# Shaping a minibinder against a bacterial HEPN domain protein

The target is the bacterial pEK499-p136 HEPN domain-containing protein, or possibly one domain of it: MGENYLITDGFVEAVSSFETLSDSLKQIPFDPYRWKWAILAMHSGLQGMMILALQGLHGLHVLKKEDAKRWLDAHENGGPYPTDLQLDGFLSLYKKIKGELMIMYVDSKKFTPKGTEGDSIKFLNRLRNEYVHFTPRVWAFELVGLPDIFMDCQNIAEFLAWQSGNVFWRESSLKKRIKNAFSLSRSSLLKLREKYENG

The starting design is a minibinder of 87 residues: SKKEDKEYYFRLAKSELEFQLKIIQADGKVSKEERELAFEKAVRIVKKLKKDPELKESFYKLLKKYQKKAGKEGKKLIDELLKIVEN

The two are predicted to dock like this:
Amino acid sequence: MGENYLITDGFVEAVSSFETLSDSLKQIPFDPYRWKWAILAMHSGLQGMMILALQGLHGLHVLKKEDAKRWLDAHENGGPYPTDLQLDGFLSLYKKIKGELMIMYVDSKKFTPKGTEGDSIKFLNRLRNEYVHFTPRVWAFELVGLPDIFMDCQNIAEFLAWQSGNVFWRESSLKKRIKNAFSLSRSSLLKLREKYENG
Amino acid sequence: SKKEDKEYYFRLAKSELEFQLKIIQADGKVSKEERELAFEKAVRIVKKLKKDPELKESFYKLLKKYQKKAGKEGKKLIDELLKIVEN
Repeated sequence: MGENYLITDGFVEAVSSFETLSDSLKQIPFDPYRWKWAILAMHSGLQGMMILALQGLHGLHVLKKEDAKRWLDAHENGGPYPTDLQLDGFLSLYKKIKGELMIMYVDSKKFTPKGTEGDSIKFLNRLRNEYVHFTPRVWAFELVGLPDIFMDCQNIAEFLAWQSGNVFWRESSLKKRIKNAFSLSRSSLLKLREKYENG
Repeated sequence: SKKEDKEYYFRLAKSELEFQLKIIQADGKVSKEERELAFEKAVRIVKKLKKDPELKESFYKLLKKYQKKAGKEGKKLIDELLKIVEN
């Protein structure tokens, strides 16, 4: 592989996103503007984990249903495959990980929210959208409770990674890296929660 | 509707199994590790879904189709999947 190319896939992108998250969270006590990058990294990493858990081998589960049906029609009829397939949106992927697409394998599991995870992932998505749109206005969001929102989102990611039975970790180095990133992020989030609750 | 959702799920499951079988049948074109992973996934799909009689029959037909195409090692693996469907 030449030095002029970056070779990437869904596993390394998800791992890299969670490593960026842990790095960003560690810097927040010194620079609160690192919250932006933590939000973007969590959103990207969680989206990646949902895709990895849903995608099977050929990715139909991560597409809009109409596009997956068009592909199936072409496949079954021997016709040309569509070339304009659309990935489902972030919250649509979240809906899917709670549903039957997650239990197509023996011993696989769908995500069952416990308390606040559904609200937290929707709030994360809203914050990510505010940053990505770069609205030219003064705006603010409250930091109290944000560490709990992030811990909920990480609980979803860890369920997908370890418990769902739908993510097949083939490279032990990537598995070790993301496990370490999860641990570091949780440590940082607990410290931030204590800081904000005591301040 | 629930009938439409079940039919959609059925089409997805059949397509997923077929994808694994294409890998399993391809003696010499894929690595041993790729074939073993595809077999693991196929086993998990078949074990989960064979309890539905319509899916069981479709799986049986699909397995036979790909067994005819497969090389020696692929035929052995597909024979194991057939045993799982039948039991």

The binder's first helix lies along a helical stretch of the target that carries Lys65, Lys69, Leu72, Asp73 and Glu76, and continues past target Leu60 and His61 to the loop of Gly56, Leu57 and His58. Its second helix meets the target loops bearing Ile103 to Val106, Phe168 and Arg170.

Every structure and outcome here is computed, not measured. Each round edits the template, meaning the best design so far, and is judged against it.

## 1. Round with L12I, E18K, K22R and R44L

Does binding rise after L12I, E18K and K22R in the first helix and R44L in the second?

Prediction: No, it falls.

In the template, binder Leu12 rests on target Leu60 and His61. Binder Glu18 hydrogen-bonds to target His75, which binder Lys22 only grazes, and binder Arg44 lies against target Tyr105, Val106 and Phe168. The variant cannot be placed reliably on the target, so we have no new contacts to read and cannot single out an edit. The starting design remains the template.

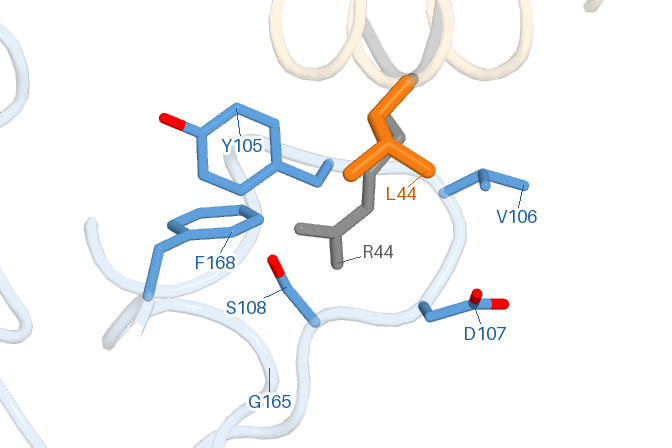
R44L near target Tyr105, Val106 and Phe168, with the old side chain in gray, the new one in orange and target residues in blue. Here and below, any dashes link polar atoms that lie close in one sampled model; a bond that most other predictions lack is treated as absent in the text.

## 2. Round with Q20M

Does the Q20M variant still hold onto the target as well as before?

Prediction: Yes, and far better.

Binder Gln20, in the first helix, lies against target Leu57. Methionine keeps that contact and also reaches target Tyr105. A flexible, nonpolar side chain probably suits this neighborhood better than an amide, which gives up hydrogen bonds to water when covered. The interface shifts elsewhere too: binder Phe19 meets target Trp71, and binder Arg44 forms a salt bridge with target Asp107. Q20M enters the template.

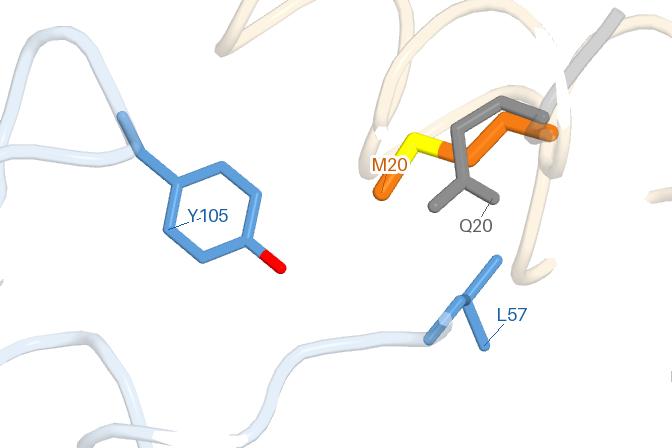
Q20M with target Leu57 and Tyr105.

## 3. Round with D5I, Y8F, R11H and M20A

After D5I, Y8F, R11H and M20A, all in the first helix, would you say the binder attaches better than before?

Prediction: No, it attaches far less well.

Binder Asp5 forms a salt bridge with target Lys65, and binder Tyr8 lies across target Lys65, Lys69 and Leu72. Neither replacement keeps a lasting contact. Binder His11 still touches target Leu72 but lacks the arginine's salt bridges to target Asp73 and Glu76, while binder Ala20 hardly reaches target Leu57. Charge pairing and nonpolar contact disappear together, so we cannot apportion the loss. None of these edits is kept.

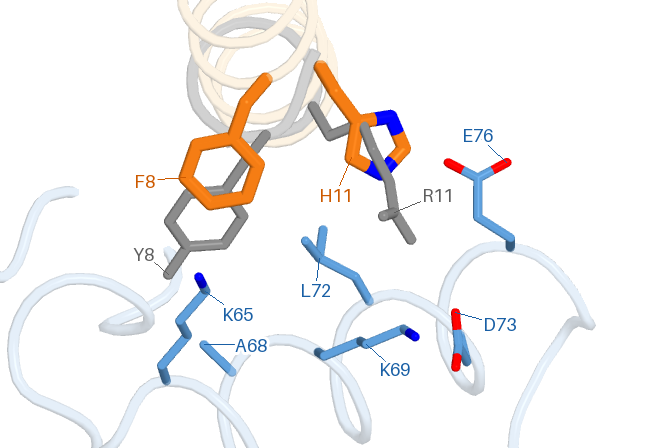
R11H and Y8F with target Lys65, Lys69, Leu72, Asp73 and Glu76.

## 4. Round with S15A

Is the S15A variant a stronger or weaker binder than the template?

Prediction: Stronger.

Binder Ser15, midway along the first helix, only brushes target His58, Trp71, Leu72 and His75. Alanine just brushes His58 and Leu72, so no new contact explains the gain. Alanine favors a helix more than serine does, and it may also help to remove a hydroxyl with no steady partner on the target. S15A joins Q20M in the template.

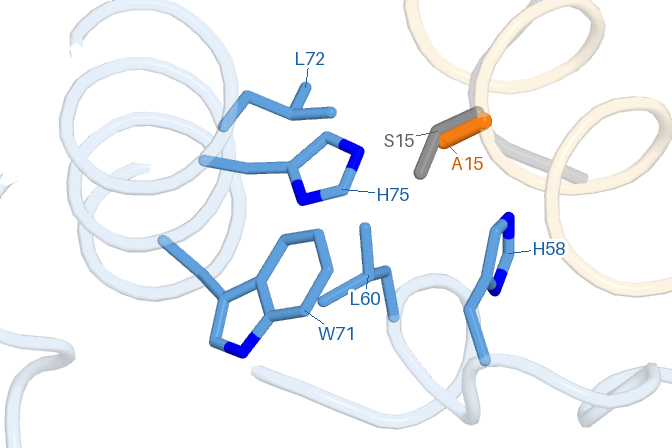
S15A with target His58, Trp71, Leu72 and His75.

## 5. Round with F19A

Does binding rise after F19A?

Prediction: No, it stays about level.

The ring of binder Phe19, in the first helix, lies against target Leu57, His58 and Trp71. Alanine retains only the Leu57 contact. Since so much side chain can go without a clear cost, the ring apparently adds little on balance. The template keeps Phe19.

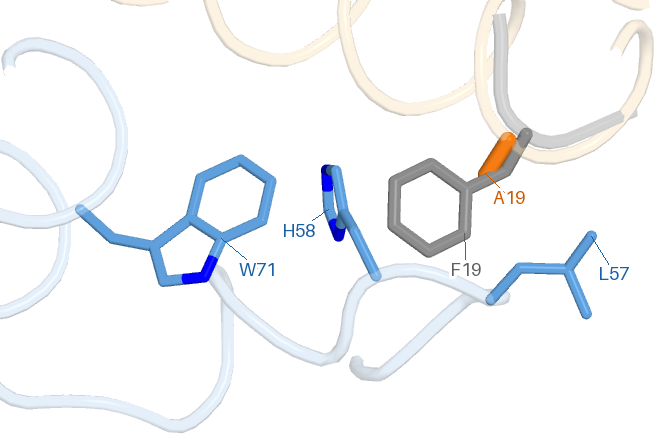
F19A with target Leu57, His58 and Trp71.

## 6. Round with L12I

Does the variant with L12I alone still hold onto the target as well as before?

Prediction: No, it holds on far less well.

Binder Leu12 nestles against target Leu60, His61 and Leu72, with a backbone hydrogen bond to target His58. Isoleucine keeps Leu60 and His61 but loses Leu72 and the hydrogen bond. One helical turn away, binder Glu16 loses its bond to the His58 backbone.

Leucine and isoleucine have the same atoms, but isoleucine branches closer to the backbone, which probably alters how the helix seats here. This edit may also have contributed to the drop in round 1. Leu12 stays.

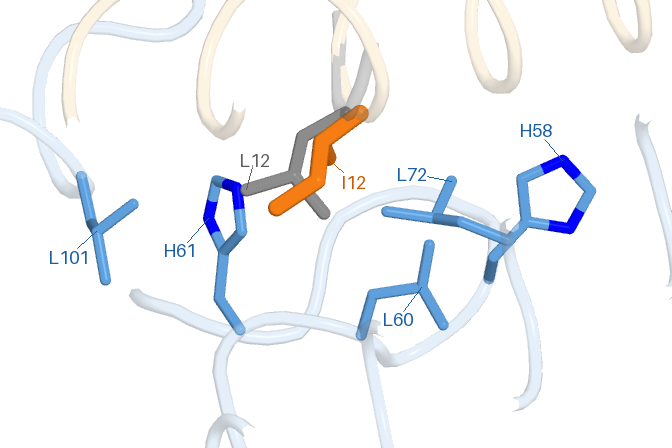
L12I with target His58, Leu60, His61 and Leu72.

## 7. Round with E16Y

Can you say whether the binder attaches better after E16Y?

Prediction: No, it attaches far less well.

Binder Glu16 sits against target Gly56 and Leu57 and hydrogen-bonds to the backbone of target Leu57 and His58. Tyrosine spreads over the same loop, reaches target Met104 and Tyr105, and hydrogen-bonds to Tyr105, but the bonds to the loop backbone are gone. A carboxylate is well suited to accepting hydrogen bonds from backbone amides, and broader contact seems a poor substitute. Glu16 stays.

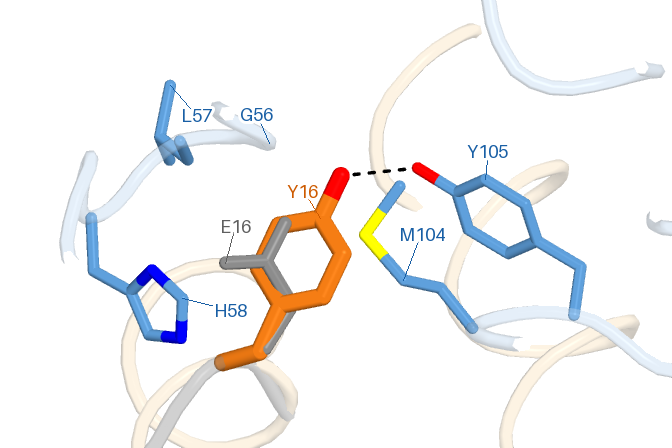
E16Y with target Gly56, Leu57, His58, Met104 and Tyr105.

## 8. Round with L37W

Is the L37W variant a stronger or weaker binder than the template?

Prediction: Neither, it is about on par.

Binder Leu37, in the second helix, touches target Phe168 and Arg170. Tryptophan keeps Arg170 and trades Phe168 for target Leu57, suggesting a spot that has room for bulk without rewarding it. Binder Met20 also loses touch with target Tyr105, so that contact alone is unlikely to explain the gain in round 2. The template is unchanged.

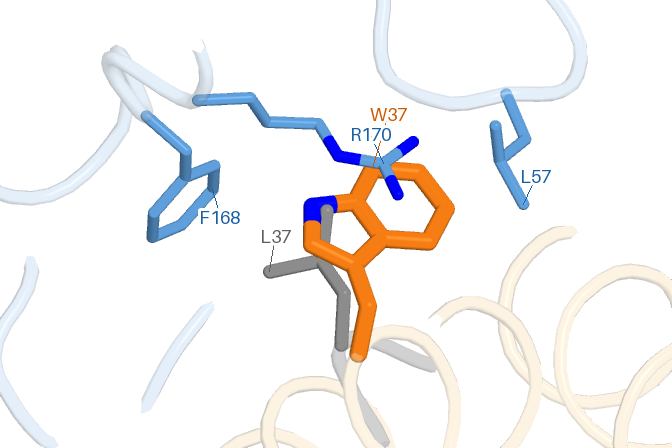
L37W with target Leu57, Phe168 and Arg170.

## 9. Round with Y8D

Does binding rise after Y8D?

Prediction: No, it falls sharply.

Binder Tyr8 covers target Lys65, Lys69 and Leu72. Aspartate exchanges that coverage for a salt bridge to Lys65, and neighboring binder Tyr9 comes away from target Glu100 and Leu101. Lysines can look like an invitation for an acid, but their long carbon stems also offer a nonpolar surface, and covering it appears to be worth more here. Tyr8 stays.

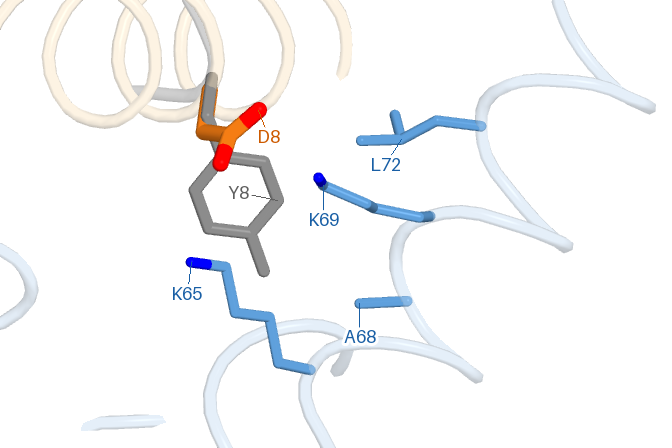
Y8D with target Lys65, Lys69 and Leu72.

## 10. Round with R44L

Does the variant with R44L alone still hold onto the target as well as before?

Prediction: Yes, about as well.

Binder Arg44 makes a salt bridge with target Asp107 and a hydrogen bond to the backbone of target Gly165. Leucine gives up both, yet still lies against target Tyr105 and Phe168 and preserves the backbone-to-backbone hydrogen bond with target Val106. These shared features probably matter more than the arginine's charged tip. The template retains Arg44.

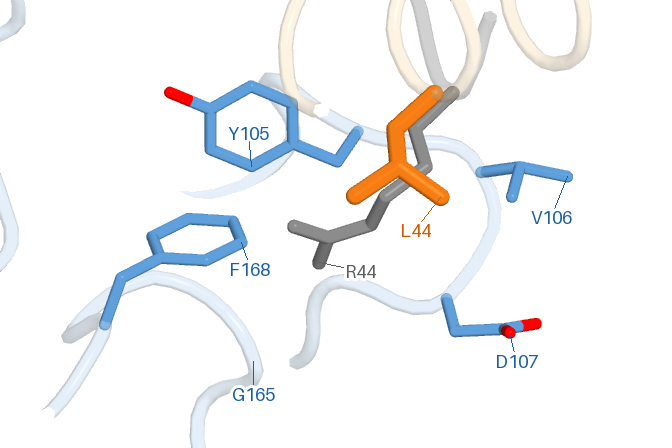
R44L with target Tyr105, Val106, Asp107, Gly165 and Phe168.

## 11. Round with Y8Q

Would you say the binder attaches better after Y8Q?

Prediction: No, it attaches less well.

Glutamine hydrogen-bonds to the backbone of target Lys65 but does not reproduce the tyrosine's spread over target Lys65, Lys69 and Leu72. The drop is smaller than with aspartate, though the likely cause is the same: a polar contact does not repay the lost nonpolar coverage. Tyr8 stays again.

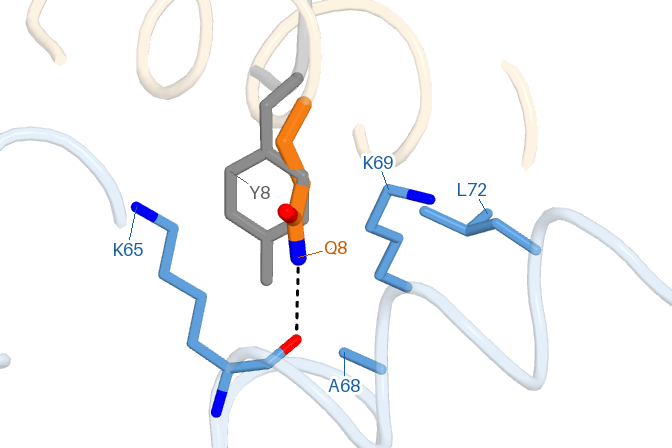
Y8Q with target Lys65, Lys69 and Leu72.

## 12. Round with F19A, I45S, K47E and L49N

With F19A in the first helix and I45S, K47E and L49N in the second, is the variant a stronger or weaker binder than the template?

Prediction: Stronger.

Binder Ala19 again keeps target Leu57 while giving up His58 and Trp71. Binder Ser45 touches target Tyr105 as the isoleucine did, and binder Glu47 touches target Val106 as the lysine did. Binder Asn49 skims target Met104, where the leucine had no consistent contact. Elsewhere, binder Glu40 gains a salt bridge with target Arg170, and binder Arg44 settles against target Val106.

F19A alone made little difference, which points to the other edits or to the combination, but the contacts offer no clear cause. All four edits enter the template.

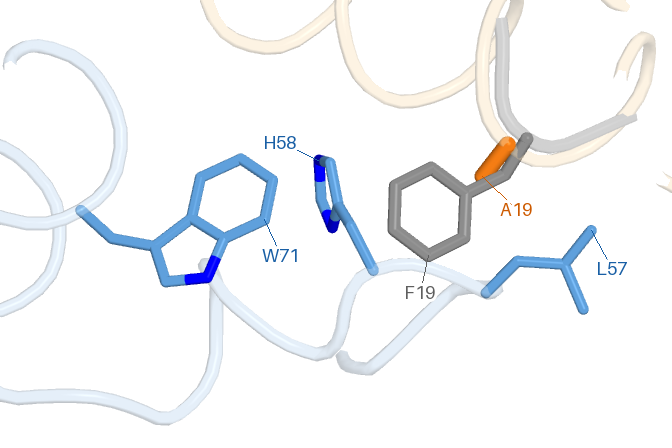
F19A with target Leu57, His58 and Trp71.

## 13. Round with Y8L

Does binding rise after Y8L?

Prediction: No, it stays about flat.

In this template, binder Tyr8 touches target Lys65, Ala68, Lys69 and Leu72. Leucine loses Ala68 and Leu72 but still lies on both lysines. Set beside aspartate and glutamine, this suggests that nonpolar contact with the lysines matters more than an aromatic ring. The phenylalanine in round 3 lost that contact, but it came with other edits. Binder Glu40 also loses its salt bridge to target Arg170 here, at no evident cost. The template keeps Tyr8.

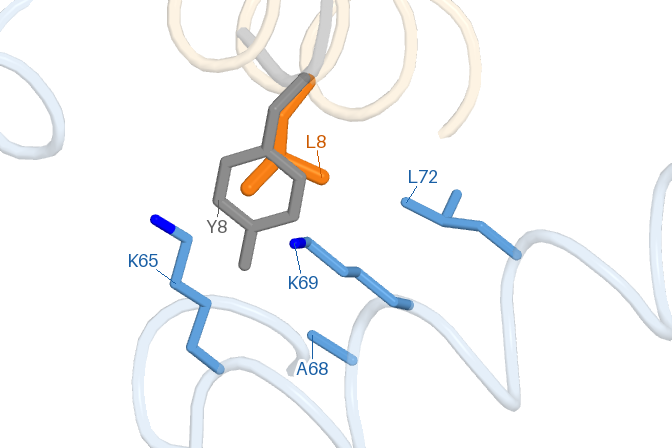
Y8L with target Lys65, Ala68, Lys69 and Leu72.

## 14. Round with A19F

Does the A19F variant still hold onto the target as well as before?

Prediction: Yes, about as well.

Binder Ala19 touches only target Leu57, and restoring phenylalanine brings back the contacts with target His58 and Trp71. The swap has now made little difference in either direction, so the gain in round 12 probably comes from the second-helix edits. Ala19 stays.

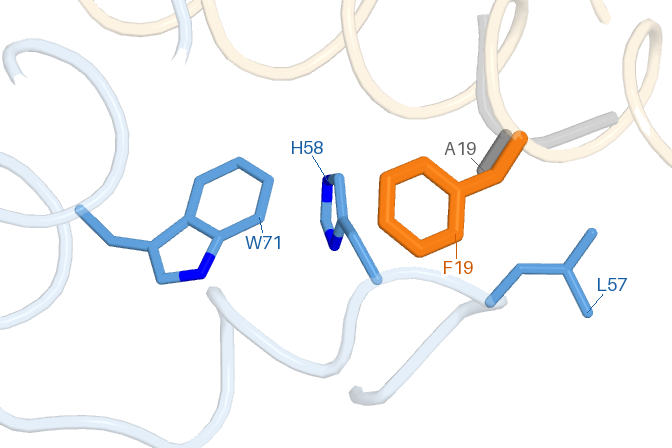
A19F with target Leu57, His58 and Trp71.

## 15. Round with L37N

Can you say whether the binder attaches better after L37N?

Prediction: No, it attaches about as before.

Binder Leu37 lies against target Phe168 and Arg170. Asparagine lets go of Phe168 but stays beside Arg170 and hydrogen-bonds to it, while binder Lys41 picks up target Leu57. With leucine, tryptophan and asparagine all faring alike, this position seems indifferent to size and polarity. Leu37 stays.

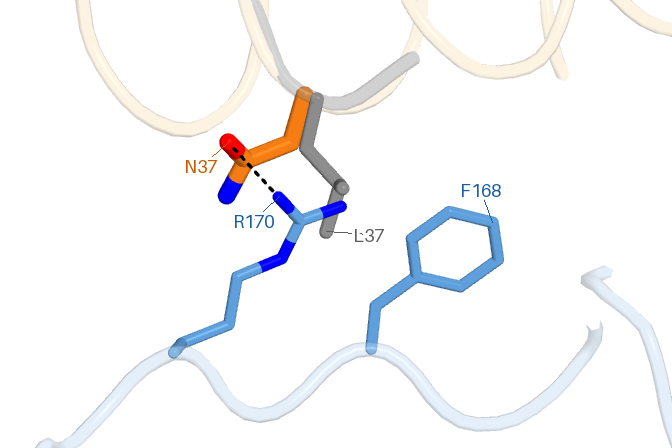
L37N with target Phe168 and Arg170.

## The best design

The best design is the template from round 12, carrying S15A, F19A, Q20M, I45S, K47E and L49N. Its interface is modelled with confidence, and it is predicted to bind far better than the starting design.

Its sequence is: SKKEDKEYYFRLAKAELEAMLKIIQADGKVSKEERELAFEKAVRSVEKNKKDPELKESFYKLLKKYQKKAGKEGKKLIDELLKIVEN

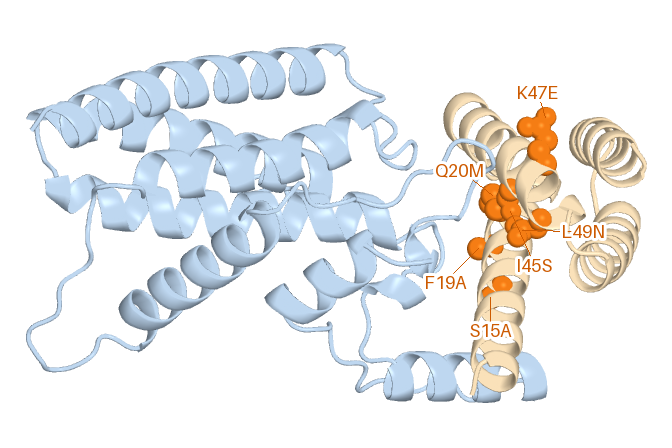
The whole final complex, with the target in pale blue, the binder in pale orange and the side chains that differ from the start as orange spheres.

## What this target wants from a binder

The predictions place the strictest demands on the binder's first helix. They favor a sizeable hydrophobic side chain at position 8, tyrosine or leucine, lying on target Lys65 and Lys69. They favor leucine at 12 against target Leu60, His61 and Leu72, and glutamate at 16 to bond with the backbone of target Leu57 and His58. Alanine is preferred to serine at 15, and methionine to glutamine at 20, beside target Leu57. The salt bridges from binder Asp5 and Arg11 are reasonable to keep, though neither was tested alone.

The second helix appears more forgiving. Position 44 can be arginine or leucine, both of which lie on target Tyr105 and Phe168 and keep the backbone bond to target Val106. Binder Ser45, Glu47 and Asn49 are favored as a group, with their separate roles unknown. Position 37, like 19 in the first helix, accepts very different side chains.

The predictions argue against aspartate or glutamine at 8, isoleucine at 12 and tyrosine at 16. They favor preserving the close fit and backbone hydrogen bonds at these positions over adding bulk or a new polar contact.